The target was a PAS domain-containing protein from Pseudomonadaceae, possibly a single domain of it: MDAIKQTLAILYTDSTGVITEVSSTLCLMLAYNARQLCGYHCSQLLVRGEEKATFRNLLGNFPITEKRQGYVQAVRGDSSLIWLDVTCIPLISLEGSHHKTLSIIKDGTSFMKQHRQLQNFMRANLDKL

The starting binder was a nanobody (VHH): QVQLQESGGGLVQAGGSLRLSCAVSGITISRNSMYWYRQAPGKQRELVAIINVYNRKVYADSAKGRFTISRDNTKNTVYLQMDNLKPEDTAVYYCNALHGSESYWGQGTQVTVSS

Predicted starting complex, target first:
Amino acid sequence: MDAIKQTLAILYTDSTGVITEVSSTLCLMLAYNARQLCGYHCSQLLVRGEEKATFRNLLGNFPITEKRQGYVQAVRGDSSLIWLDVTCIPLISLEGSHHKTLSIIKDGTSFMKQHRQLQNFMRANLDKL
Amino acid sequence: QVQLQESGGGLVQAGGSLRLSCAVSGITISRNSMYWYRQAPGKQRELVAIINVYNRKVYADSAKGRFTISRDNTKNTVYLQMDNLKPEDTAVYYCNALHGSESYWGQGTQVTVSS
């Protein structure tokens, strides 16, 4: 577990979506420290944009009951924007009484750049979501 | 029970300034990301500014250098200072809050910039 946390950009949330733990790699990626991130709902890092269906599919209705994957935009600690490739995995304790979510996060900027270039006409300008 | 109420809109001449306010009840703005959007007649609603829970601010290209988002946590109120206004800024301005996975909207305030 500790070696995975040191290698991967990950976060954990409780059953309501509040961040309880973040890896150092994620902190570097987002330019925040763990004290800043923990205690807030994970959606608070994100930009609510025109990707409403993706936003709801990825972040709606905690606790999650099945794996989710999607691309979302986030505001980094230096006020720059970054696209994230997010995979959320539900974790249920052996007793069934605790429900956590593990999120594995990758930089999605290159992918979303190419995707947005293809769809740029439909969006008129960045003024979105 | 979450309520957002915008105020401060009105008619202003090009080059002028306005300050919009969004009074929030039912949630604490210090723990929730806050947004300003606008919608001009016949256009889609567009993002203008963000202030997240970590006080990081992001602006649409059309707003950079002219608009400033801020908040007063003691009054639970978000502001949009709009300077050097242009006729293209004419729109209904909406305050938006993200709480958990849910999004809450005010009713909007009209801003009209005459040439």

The site centred on target residues S43 to R48, whose backbone offered hydrogen bonds to the binder's CDR1, CDR3 and framework. Beside this stretch, CDR2 covered a patch around target Y32 and Y40 and reached target V75 and G77. Residues are numbered sequentially along each chain, not by an antibody scheme. Nothing was tested in the lab: all structures and effects on binding were computed.

## Candidate 1

Together, N52T, Y54H and S103D were predicted to be harmless, and the starting design remained the running best. Binder T52 traded a hydrogen bond to target Y32 for packing against V75. The smaller H54 lost target L37 and L45 but hydrogen-bonded to the Q36 backbone, while binder D103 formed a salt bridge with target R48. Gains and losses may have cancelled.

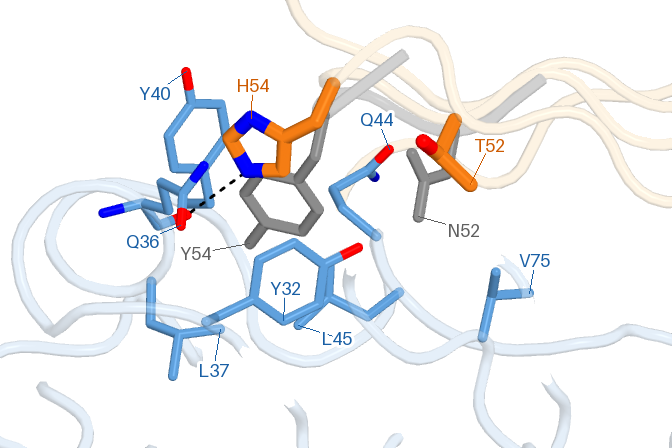
Y54H and N52T near target Y32, Q36 and V75, with old side chains gray, new ones orange and target residues blue. Here and below, any dashes link polar atoms that lie close in one sampled model; the discussion ignores those that don't recur across predictions.

## Candidate 2

With S33H and I50L, the design ranked far worse. Binder S33 had hydrogen-bonded to target Q44, and I50 had rested on target V47. The variant could not be placed reliably, so crowding by the larger histidine is only a possible explanation.

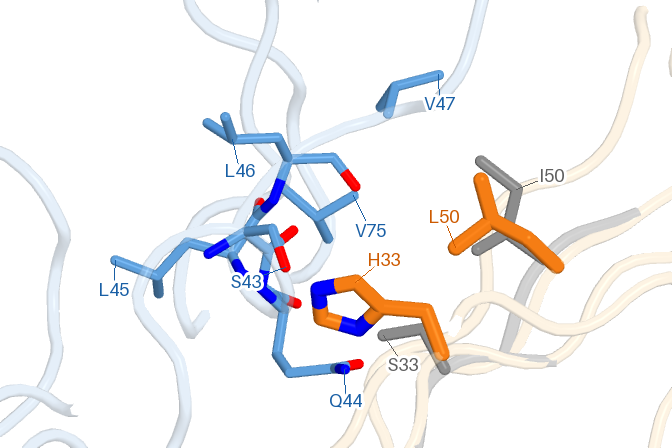
S33H and I50L overlaid on the earlier pose, near target Q44 and V47.

## Candidate 3

The combination of N32F, N52Q, Y54F and L98S scored far below the running best. Originally, binder N52 bonded to target Y32, Y54 covered the surrounding patch, and L98 lay against target S43 and F55. No dependable pose emerged to show which change mattered.

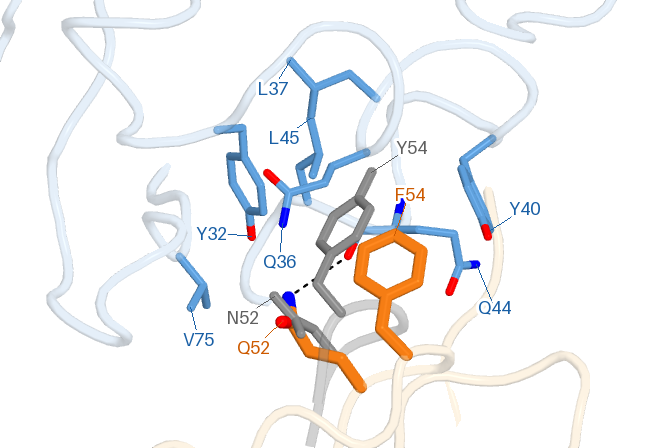
Y54F and N52Q beside target Y32, Y40 and V75.

## Candidate 4

After N32P, S33E and V53Q, predicted affinity decreased sharply. All three binder positions had bordered target Q44, and their new contacts could not be modelled with confidence. Proline may have distorted CDR1, or glutamate may have been too long for serine's place.

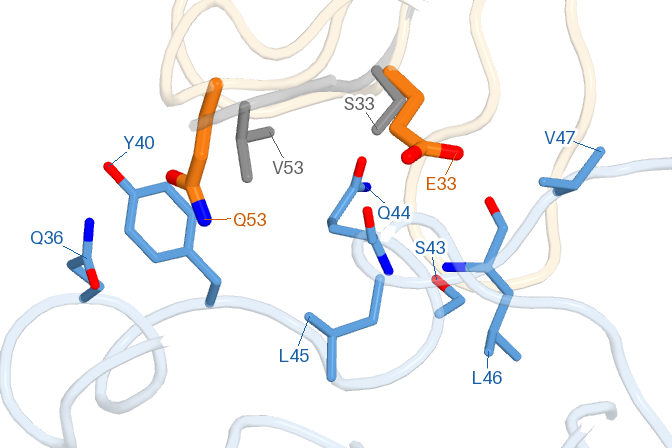
S33E and V53Q overlaid on the earlier pose, near target Y40 and Q44.

## Candidate 5

V53I and Y54W were predicted to be helpful and were carried forward. Binder I53 kept valine's contacts with target Y40 and Q44. W54 retained tyrosine's packing, extended it to target Q44 and hydrogen-bonded to the target Q36 backbone. A broader ring with an NH donor plausibly suited this patch, though neither mutation was tested alone.

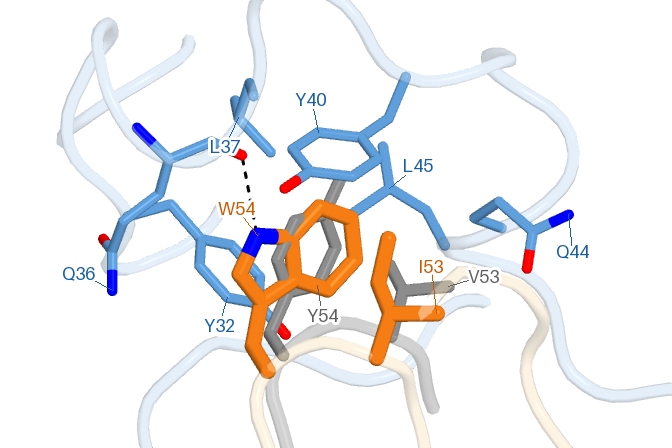
Y54W and V53I against target Y32, Q36, Y40 and Q44.

## Candidate 6

Carrying S33Y, G100D, S101A and S103G, this candidate was predicted to bind much more weakly. Binder Y33 spread along target Q44 to V47 but lost serine's hydrogen bonds to Q44. CDR3 also gave up bonds to target S43, L59 and R48. New packing and a salt bridge from binder E102 to target R56 apparently could not compensate.

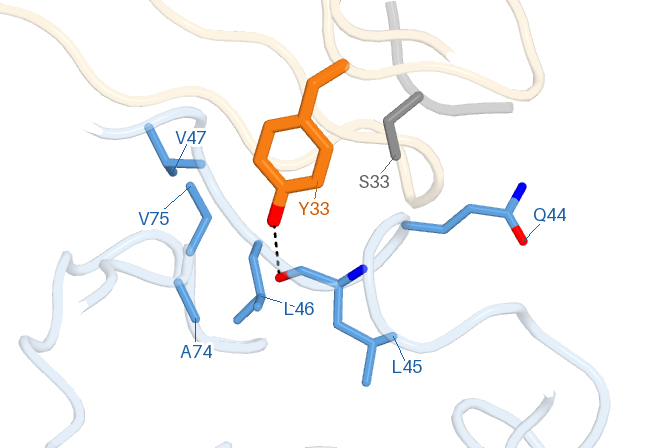
S33Y alongside target Q44 to V47 and V75.

## Candidate 7

S33T, W54H and L98I together ranked worse. Binder T33 kept two kinds of backbone-mediated bonding to target Q44 but lost the bond between side chains. H54 no longer reached target L37, Q44 or L45, and I98 exchanged target S43 for R48. Reduced coverage may have contributed, but no mutation was isolated.

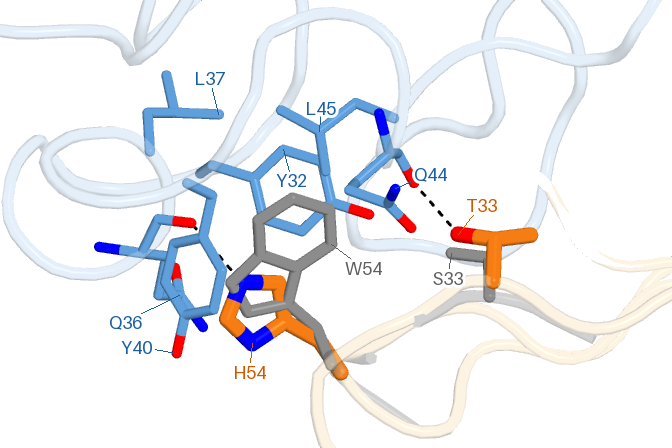
W54H and S33T near target Y32, Q36 and Q44.

## Candidate 8

S33T with S101W left predicted affinity about unchanged, and the pair was not kept. Binder T33 preserved serine's bonds to target Q44. Where S101 had bonded to the target L59 backbone, W101 covered a surface including target H41, F55, R56 and L59. Losses elsewhere, such as binder L98 leaving target F55, may have offset this.

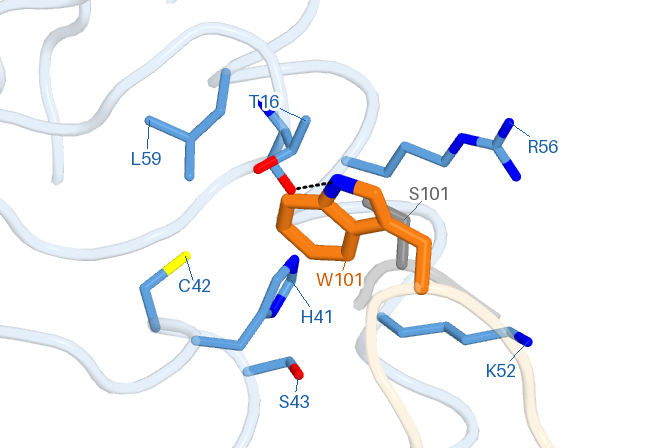
S101W among target T16, H41, R56 and L59.

## Candidate 9

A candidate with K57R and S101Y scored about level with the running best and did not replace it. Binder position 57 only grazed target S79 with either residue. Y101 lay against target H41, R56 and L59, and binder E102 paired with target R56. These added contacts did not explain the unchanged ranking.

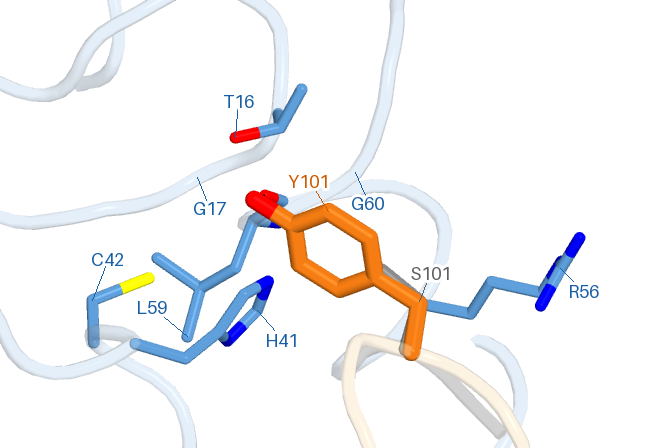
S101Y near target H41, R56, L59 and G60.

## Candidate 10

With I29L, S101W and E102D, predicted affinity increased, giving a new running best. Binder position 29 had no lasting target contact before or after. W101 covered target H41, C42, F55, R56 and L59, while D102 made a salt bridge to target R56 that the previous best lacked. Since tryptophan brought no net gain in candidate 8, the ring and the shorter acid may have worked together.

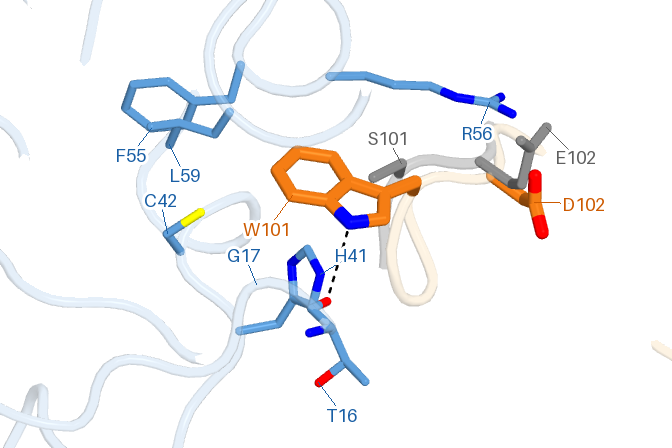
S101W and E102D beside target H41, F55, R56 and L59.

## Candidate 11

Adding S33T, Y35W, N52A and L98I gave a design predicted to bind more tightly, and all four were kept. Binder W35 lay along target L46 to G49, bonding to the backbone of V47 instead of L46. A52 gave up a bond to target Y32 and touched V75, while the binder I53 backbone took over bonding to Y32. T33 and I98 still held target Q44. The gain may reflect a closer overall fit.

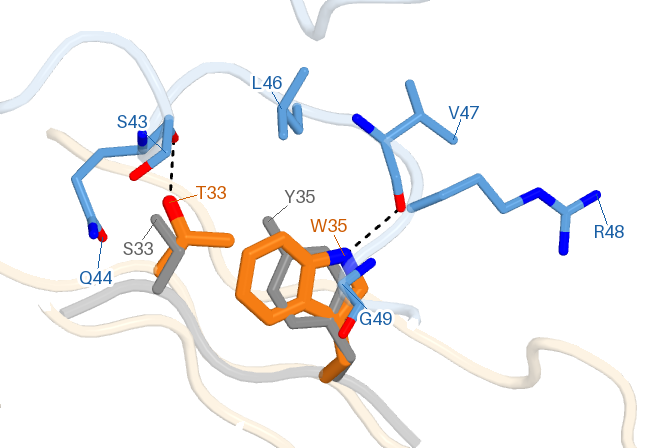
Y35W and S33T along target Q44 and L46 to G49.

## Candidate 12

As a set, N32S, W35F, A52E and R56V were predicted to be very harmful. The replaced binder residues had engaged target Q44, L46 to G49, V75 and G77, respectively. Placing a charged glutamate beside nonpolar V75 could have been costly, but the variant's pose was too uncertain to tell.

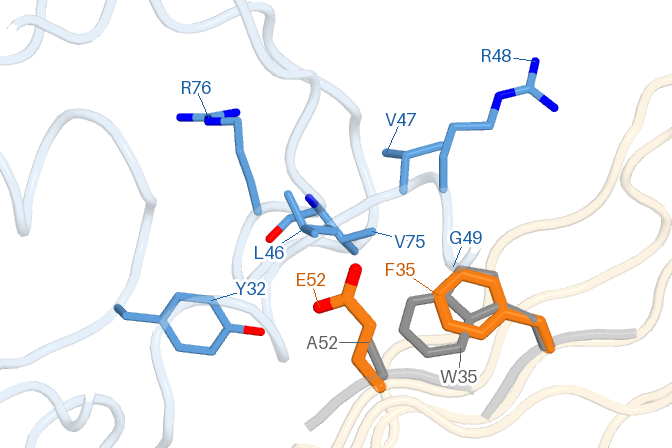
W35F and A52E overlaid on the earlier pose, near target V47 and V75.

## Candidate 13

The I53S, R56S and G100F variant scored below the running best. Binder S53 lost isoleucine's contacts with target Y32 and only brushed Y40. S56 still bonded to the target G77 backbone, and F100 added packing against target T16, V18 and H41. Losing nonpolar bulk at binder position 53 was a plausible cause.

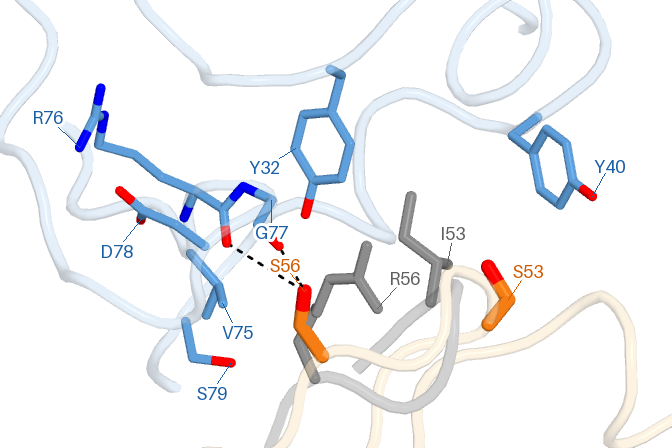
R56S and I53S near target Y32, Y40, G77 and S79.

## Candidate 14

W35Y, W54H and W101F ranked about the same and were not adopted. Binder Y35 still followed target L46 to R48, H54 kept the bond to the target Q36 backbone, and F101 covered much of tryptophan's former surface. Smaller aromatic rings appeared adequate in this combination.

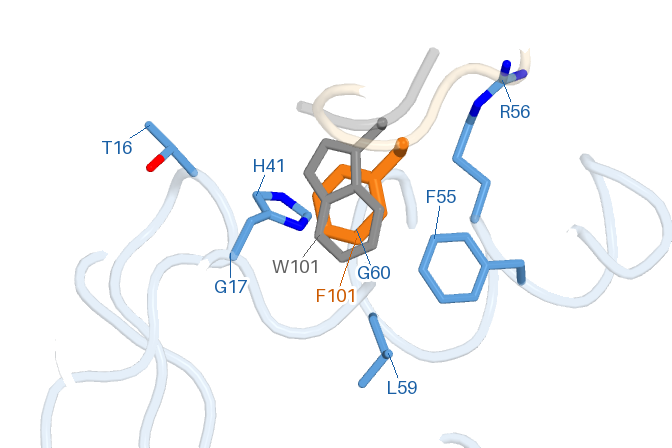
W101F among target H41, F55, R56 and L59.

## Candidate 15

N96I and I98R were predicted to be harmless, leaving the running best in place. Binder I96 packed against target G49. R98 kept its backbone bond to target Q44 and added bonds to the G49 and E51 backbones. Binder W35 meanwhile lost packing against target V47 and R48, perhaps balancing the gains.

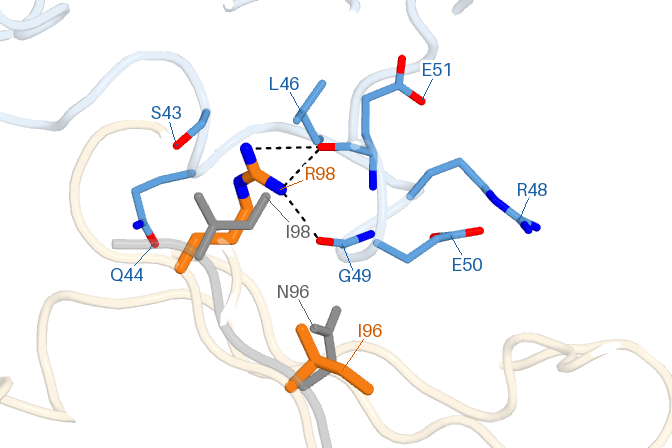
I98R and N96I near target Q44, G49 and E51.

## Candidate 16

With I53V and W101F, the nanobody was predicted to bind more weakly. Binder V53 retained target Y40 but lost packing and a backbone bond to target Y32, whereas F101 kept most of tryptophan's contacts. Candidate 14 had tolerated both F101 and the loss of that bond, which suggested that isoleucine's extra packing mattered.

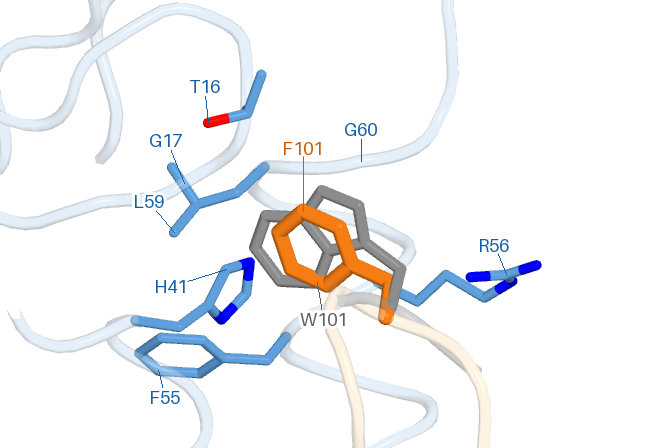
W101F beside target G17, H41, F55 and L59.

## Candidate 17

R31F and R56Y decreased predicted affinity greatly. Binder F31 still rested on target Y40. Y56 touched target Y32 and G77 but lost arginine's bond to the G77 backbone and its contact with S79. Binder A52 also left target V75, hinting that CDR2 sat less well.

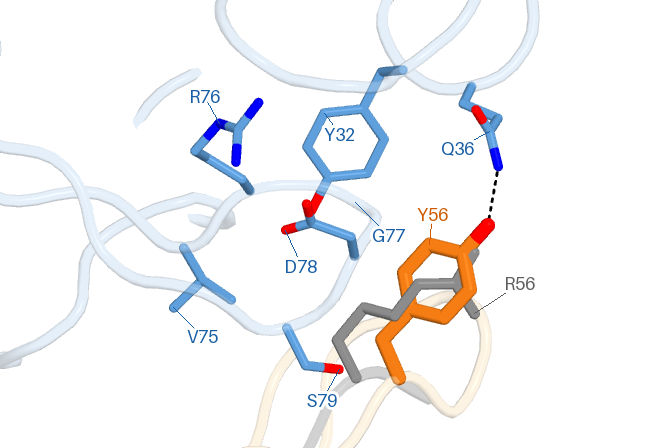
R56Y near target Y32, G77 and S79.

## Candidate 18

Combining R31S, A52P and I98L produced a design that ranked far worse. Binder S31 made only glancing contact with target Y40, P52 lost target V75, and neighbouring I53 lost target Y32. L98 matched isoleucine's contacts, so a proline-strained CDR2 or the shortened residue 31 seemed likelier causes.

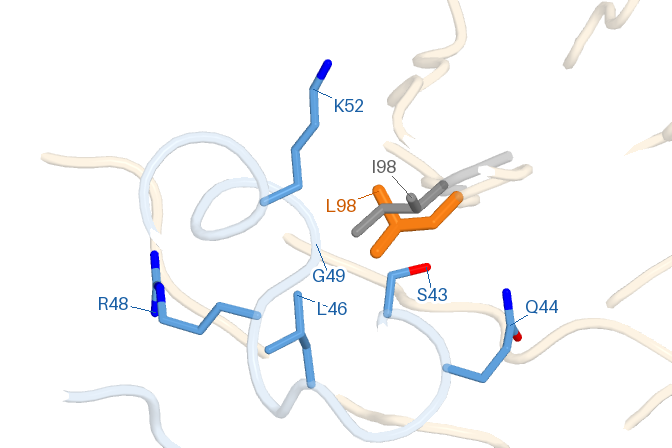
I98L beside target S43, Q44 and G49.

## The resulting design

Candidate 11 was the overall best and ranked far better than the start. It carried I29L, S33T, Y35W, N52A, V53I, Y54W, L98I, S101W and E102D: QVQLQESGGGLVQAGGSLRLSCAVSGITLSRNTMWWYRQAPGKQRELVAIIAIWNRKVYADSAKGRFTISRDNTKNTVYLQMDNLKPEDTAVYYCNAIHGWDSYWGQGTQVTVSS

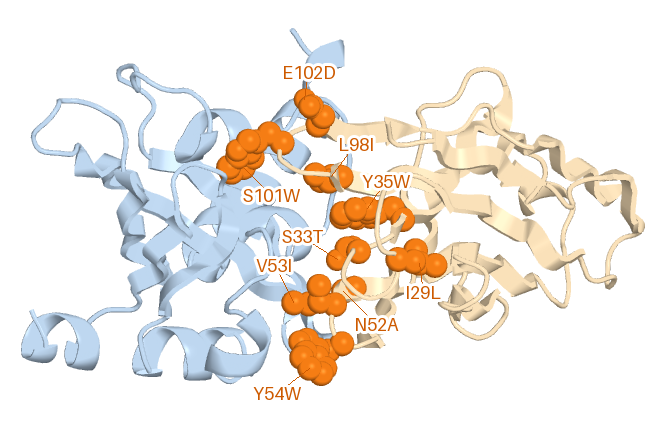
The whole final complex, with the target pale blue, the binder pale orange and side chains changed from the start as orange spheres.

## What the target wants

The predictions favored a binder anchored to target S43 and Q44 by backbone hydrogen bonds from positions 33, 98 and 100. Binder position 33 suited a small serine or threonine, whereas 98 accepted leucine, isoleucine or arginine.

Around that anchor, they favored aromatic rings at binder position 35 along target L46 to G49, at 54 against target Y32 and Q36, and at 101 over target H41, F55 and L59. Tryptophan filled all three in the best design, though smaller rings could serve. The ring at 101 accompanied a gain only when aspartate at 102 faced target R56. In CDR2, the preferred pattern was a small residue at 52, isoleucine at 53, and arginine at 56 bonding to the target G77 backbone.

Because mutations came in groups, the cautions are inferences. The predictions argued against bulky or charged residues at binder position 33, long polar residues or proline at 52, shrinking I53, and replacing binder R31 or R56.